# Editing a minibinder against a bacterial HepT-like protein

Our target was a bacterial HepT-like domain-containing protein.

Target sequence: MADLRERVESEYEAIRKTLAAMPTHRRLESLSVLELAGVAALLHNFYNGIENVIRQVFAAEGLNLPDGPAWHRDLLLAAVRHSILAETTAEQLSRFLAFRHFFSHGYALDLDPERMASLVADARIVFEVVQQEIERRLRTGD

Starting binder: MSRRRRRRRRLQRLRADLIFKFMRFARSKKFRRGNYSKSELRELYNELKEVIELIEADDDDDDDDPDDSDAARALVRVLGRILNR

Co-folded model of the target and the binder:
Amino acid sequence: MADLRERVESEYEAIRKTLAAMPTHRRLESLSVLELAGVAALLHNFYNGIENVIRQVFAAEGLNLPDGPAWHRDLLLAAVRHSILAETTAEQLSRFLAFRHFFSHGYALDLDPERMASLVADARIVFEVVQQEIERRLRTGD
Amino acid sequence: MSRRRRRRRRLQRLRADLIFKFMRFARSKKFRRGNYSKSELRELYNELKEVIELIEADDDDDDDDPDDSDAARALVRVLGRILNR
Repeated sequence: MADLRERVESEYEAIRKTLAAMPTHRRLESLSVLELAGVAALLHNFYNGIENVIRQVFAAEGLNLPDGPAWHRDLLLAAVRHSILAETTAEQLSRFLAFRHFFSHGYALDLDPERMASLVADARIVFEVVQQEIERRLRTGD
Repeated sequence: MSRRRRRRRRLQRLRADLIFKFMRFARSKKFRRGNYSKSELRELYNELKEVIELIEADDDDDDDDPDDSDAARALVRVLGRILNR
């Protein structure tokens, strides 16, 4: 568990840096296309960081990682099934996942600053809740 | 920690650092005011693309699924589309 805690804390640190690089949600409507693309990349990387934490918990507990074509979504569902995440937390994360999928397909000129502002506004709170739920799991596994 | 896991973490940090560098560049007064040339943007694009290609060539993960692409690769695709207008 000490090794798992180190890996998880390393991911948290990376997520914090990602969040610190984001502008406030109120500024997204005034950003250039270049700035919006950068924020989209940060939101994408935010989700990947959260997912890495979940995958680390799965690996340490010997849980099977999903491997089908919808494995990102299936991982969130499995995390709820195993009581690693609350259902409401996974619902919030699915919003970030949907955006990640959209951005990955290169729809650069269709970036919506209003939708992105909503995600930026919620990112820190969602991360705090994820941390609380992961910490509860780590204490139980000790 | 295994040598493979430590190398993977280093590659992840390099990718994230490219995004942070891009954000600093995009936030500069020069870019906000529109005082950059298309050639300057192309140089940034080429630099990001070269670093990502070196990282991916050094990565021992064979999975080329586009849905698993990192944020830096997606950003480079977006910049390429902007430059081709």

Every structure and every effect on binding here came from computation, not experiment.

## Step 1: R27L

Let's begin in helix 1. Modeling suggested that R27L greatly loosened binding versus the parent, our best design so far. The arginine had hydrogen-bonded to the backbone of target A21, which a leucine side chain cannot do. The edited binder could not be placed reliably, so that bond may have steadied the starting arrangement.

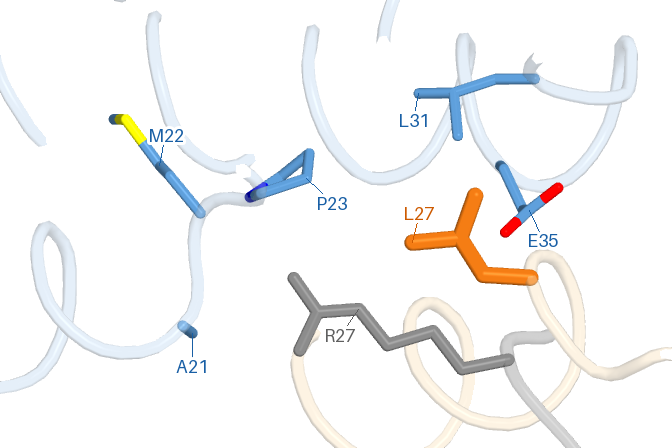
R27L laid onto the parent's pose, with the old side chain gray, the new one orange, and target residues including A21, P23 and E35 blue. These views use one predicted model apiece and draw its polar contacts as dashes; the text counts only contacts that most of the models share.

## Step 2: L75F

Relative to the parent, L75F in helix 4 seemed to strongly disfavor the predicted complex. Leucine had rested against target A37 and A41, and with phenylalanine no dependable arrangement emerged. Alanines let a helix approach closely, so there was probably little room for a ring.

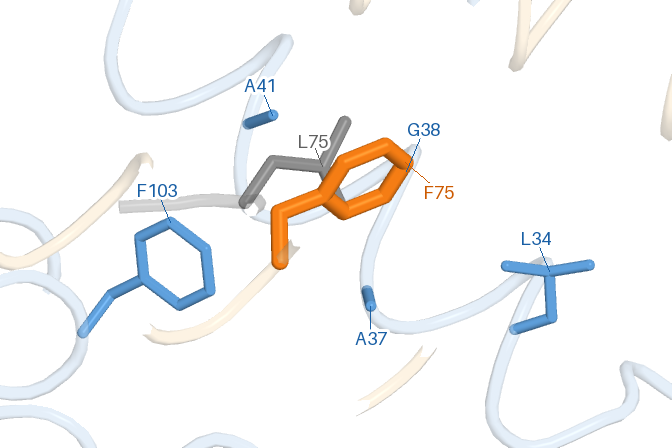
L75F beside target L34, A37, G38, A41 and F103.

## Step 3: F20M

The binder with F20M, in helix 1, was predicted to underperform the parent. Phenylalanine had covered target K17, T18, A21 and L42, whereas methionine reached only A21. The flexible chain presumably filled this patch less well, and the starting design remained the parent.

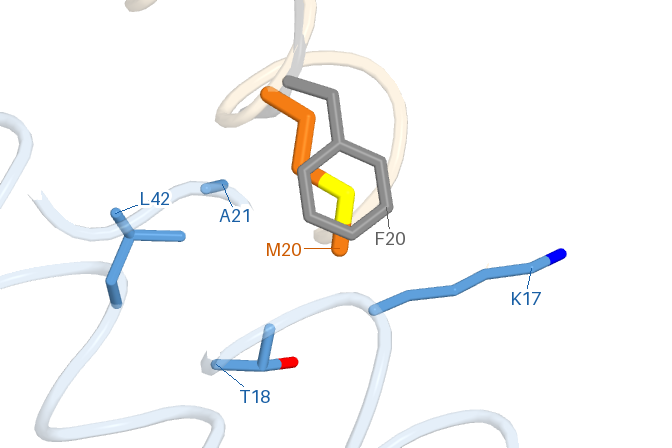
F20M with target K17, T18, A21 and L42.

## Step 4: A71T

The model suggested that A71T, in helix 4, loosened binding sharply. Alanine had sat against target A41 and H44, and the threonine variant found no convincing placement. A likely explanation is that a branched, polar side chain crowded a snug site.

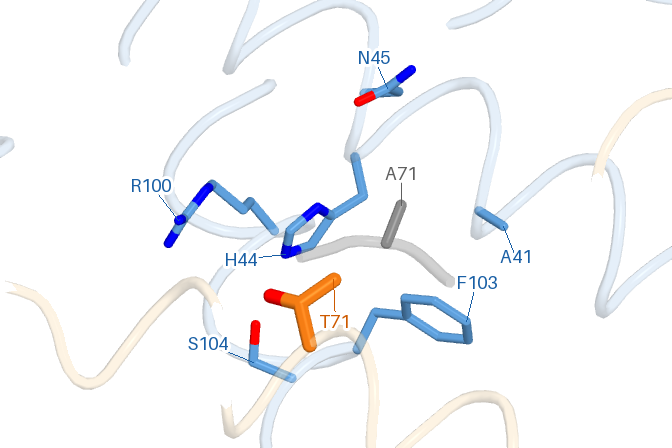
A71T laid onto the parent's pose, near target A41, H44 and F103.

## Step 5: R5E

R5E, early in helix 1, appeared to favor complex formation in the model, and this design became the parent. Arginine had been near target R7, positive beside positive. With glutamate, the binder shifted and formed a salt bridge to target R55, plausibly trading repulsion for attraction. Binder R8 also gained a hydrogen bond to target N52, although helix 4 gave up some contacts.

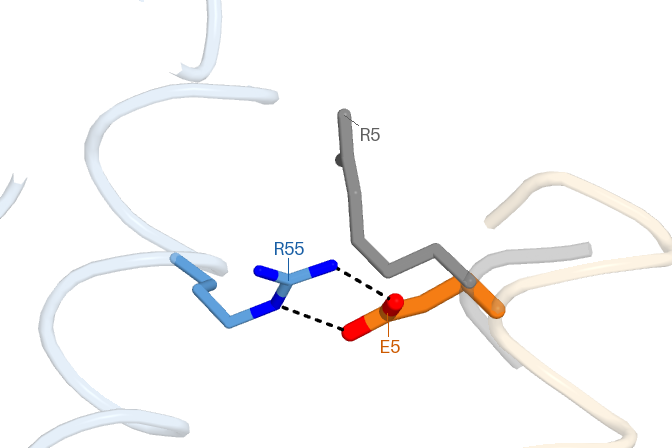
R5E and target R55, with the old binder laid onto the new pose.

## Step 6: R9M

The binder with R9M, one helical turn along, fell short of its new parent in predicted binding. Arginine had formed a salt bridge with target E11 and leaned on target N52. Methionine kept only the N52 contact, which suggests that the polar link mattered.

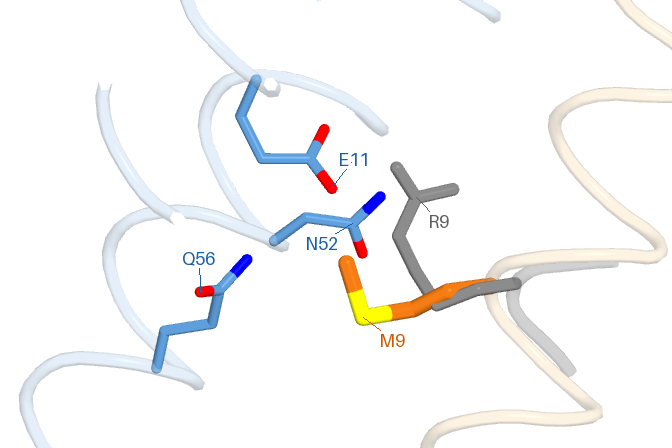
R9M with target E11, N52 and Q56.

## Step 7: R8Q

The modeled complex indicated that R8Q, also in helix 1, made binding much looser. Despite lying against the target's positive R55, arginine had made a salt bridge to target E51 and a hydrogen bond to target N52. Glutamine held no lasting contact, and the bridge from binder E5 to target R55 vanished too. R8 may have braced this whole stretch.

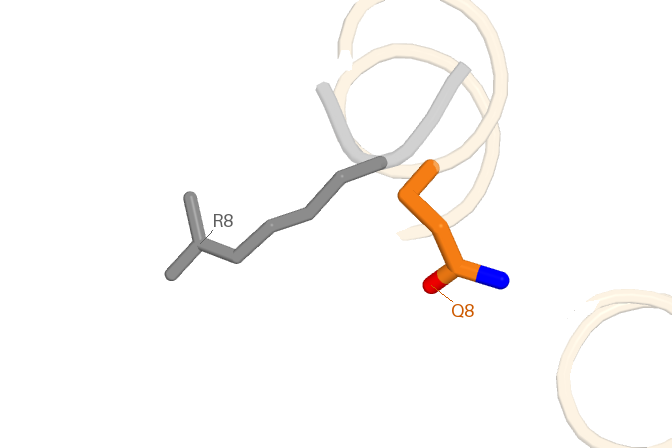
R8Q, with the old binder laid onto the new pose and no target residue near enough to draw.

## Step 8: F20I

Relative to the parent, F20I in helix 1 was predicted to favor complex formation, and it was carried forward alongside R5E. Isoleucine let go of target L42 but, unlike methionine, held K17 and T18 as well as A21.

Meanwhile, binder R13 gained hydrogen bonds to target S10 and a salt bridge to target E11, while binder R8 left target N52 and R55. Perhaps the compact side chain let the helix resettle while keeping the patch covered.

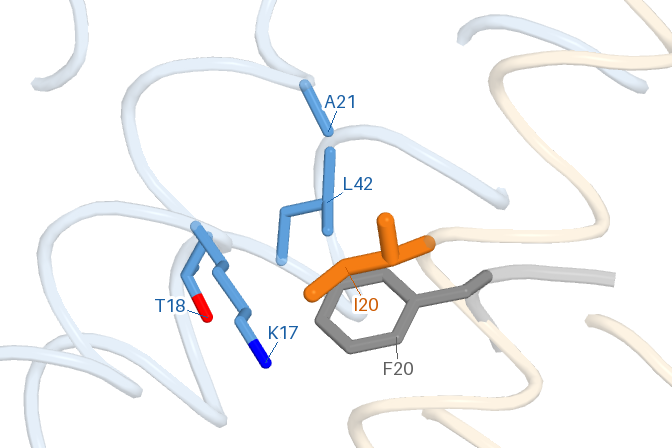
F20I with target K17, T18, A21 and L42.

## Step 9: V78L

The binder with V78L, in helix 4, roughly matched the parent in computed binding and was not kept. Valine had touched target L34, and leucine reached V33 as well. Binder R13 lost its bond to the target S10 backbone, possibly offsetting the extra packing.

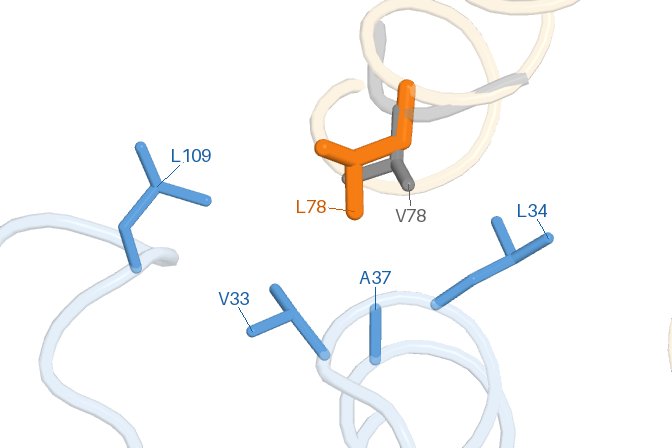
V78L near target V33, L34, A37 and L109.

## Step 10: R27F

Back in helix 1, modeling suggested that R27F left binding about the same, so the parent stayed. By now the binder's arginine no longer bonded to target A21; it lay against target P23, near the target's own R27. Phenylalanine touched both, plus target L31 and E35, but binder E5 lost its salt bridge. Gains and losses may have canceled.

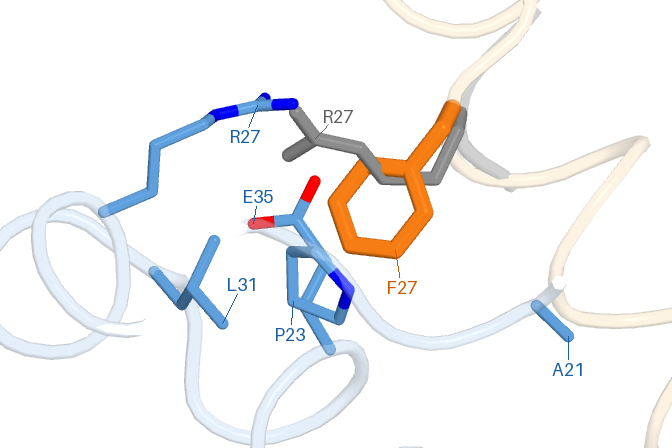
R27F among target A21, P23, R27, L31 and E35.

## Step 11: R27P

At the same position, R27P seemed to strongly disfavor the modeled complex. Proline touched target E35 instead of P23, the binder shifted, and binder F31 came away from target L34. Proline lacks the backbone hydrogen that a helix relies on, so distortion may have outweighed the new polar contacts elsewhere.

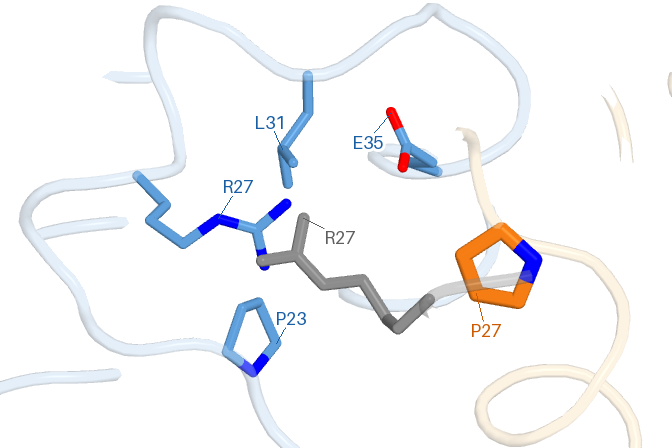
R27P with target P23, R27, L31 and E35.

## Step 12: A71P

The binder with A71P, in helix 4, was expected to underperform the parent. Proline kept alanine's contacts with target A41, H44 and F103 and added A40. But the binder moved, and its loop residue D64 lost a backbone hydrogen bond to target W71. As with threonine, the site apparently preferred something smaller and more suited to a helix.

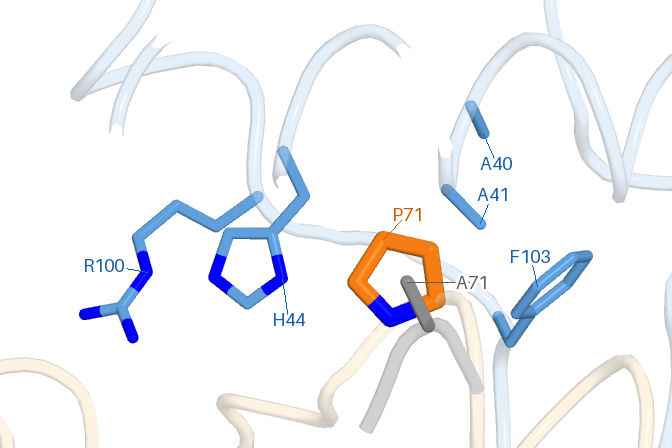
A71P against target A40, A41, H44, R100 and F103.

## Step 13: R85K

The model suggested that R85K, at the binder's tail, made little difference to binding, and the parent stood. Neither side chain engaged the target consistently, and both are positive, so there was presumably little to change.

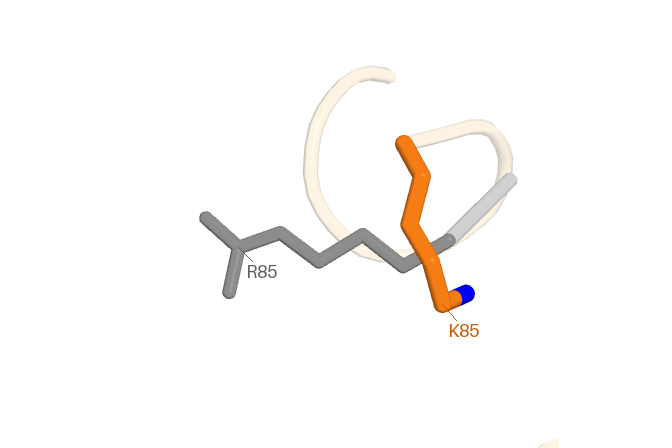
R85K, with no target residue close enough to show.

## Step 14: F31L

Relative to the parent, F31L in helix 2 was predicted to disfavor complex formation severely. Both residues touched target L34, so the local contact does not explain this. Farther away, binder R9, R13 and D64 lost contacts while R8 gained some. The ring may have helped hold the binder in position.

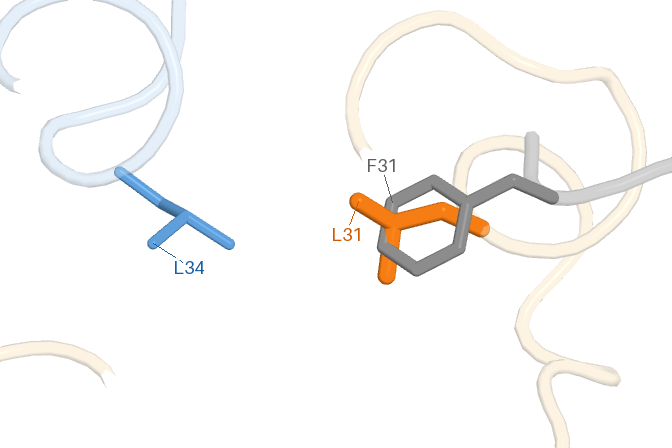
F31L beside target L34.

## Step 15: R9Y

The binder with R9Y, in helix 1, about equaled the parent in the predictions and was not adopted. Tyrosine replaced the salt bridge to target E11 with a hydrogen bond and packing, while the contact with target N52 and binder E5's bridge lapsed. Recall that methionine lost E11 and fared worse: a polar link to it may matter more than the charge.

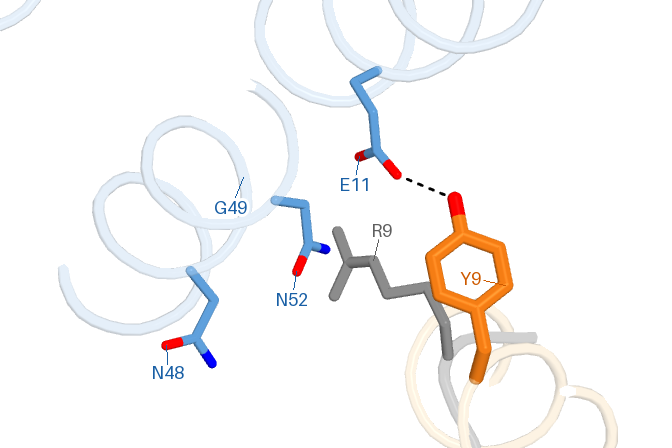
R9Y near target E11, N48, G49 and N52.

## Step 16: R81I

The modeled complex suggested that R81I, in helix 4, left binding essentially unchanged, so the parent stayed. Arginine had rested on target L109, while isoleucine found no stable partner. That contact was either dispensable or offset by new hydrogen bonds, such as one from binder D67 to target H101.

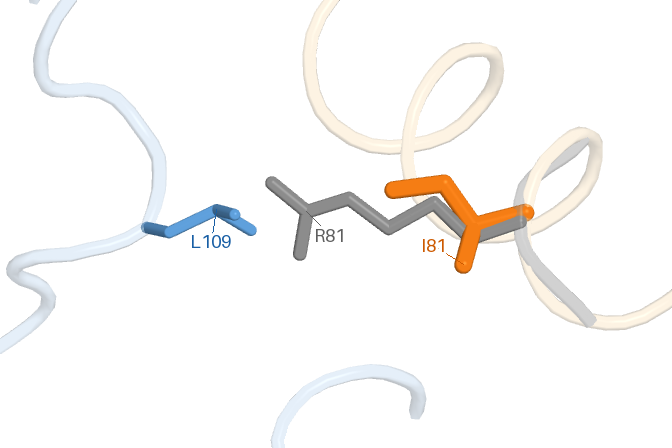
R81I near target L109.

## What this target wants from a binder

The best design came from step 8. It carried R5E and F20I, and its predicted binding was far better than that of the starting design.

Final binder: MSRRERRRRRLQRLRADLIIKFMRFARSKKFRRGNYSKSELRELYNELKEVIELIEADDDDDDDDPDDSDAARALVRVLGRILNR

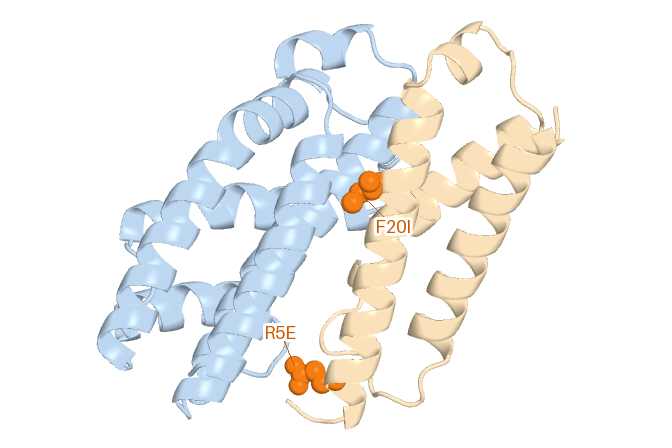
The final complex, with the target pale blue, the binder pale orange, and the R5E and F20I side chains as orange spheres.

So what should you take away? Early in helix 1, the predictions favored complementary charges: glutamate at binder position 5 for target R55, R13 for target S10 and E11, and a hydrogen-bond donor at 9 for target E11. Binder R8 mattered in one parent, though it was absent from the final interface.

Farther along, they favored hydrophobic packing. Isoleucine did best of the residues tried at binder position 20, against target K17, T18 and A21. Binder F31 was preferred to leucine at target L34, which binder F22, V78, L79 and I82 also touched. In helix 4, small A71 and nonaromatic L75 suited the target surface around A37, A41 and H44, while positions 78, 81 and 85 tolerated the edits tried.

The predictions argued against methionine at binder positions 9 and 20, glutamine at 8, leucine or proline at 27, leucine at 31, and extra bulk at 71 or 75. They also favored judging the whole interface, since an edit could add local contacts and bring no gain.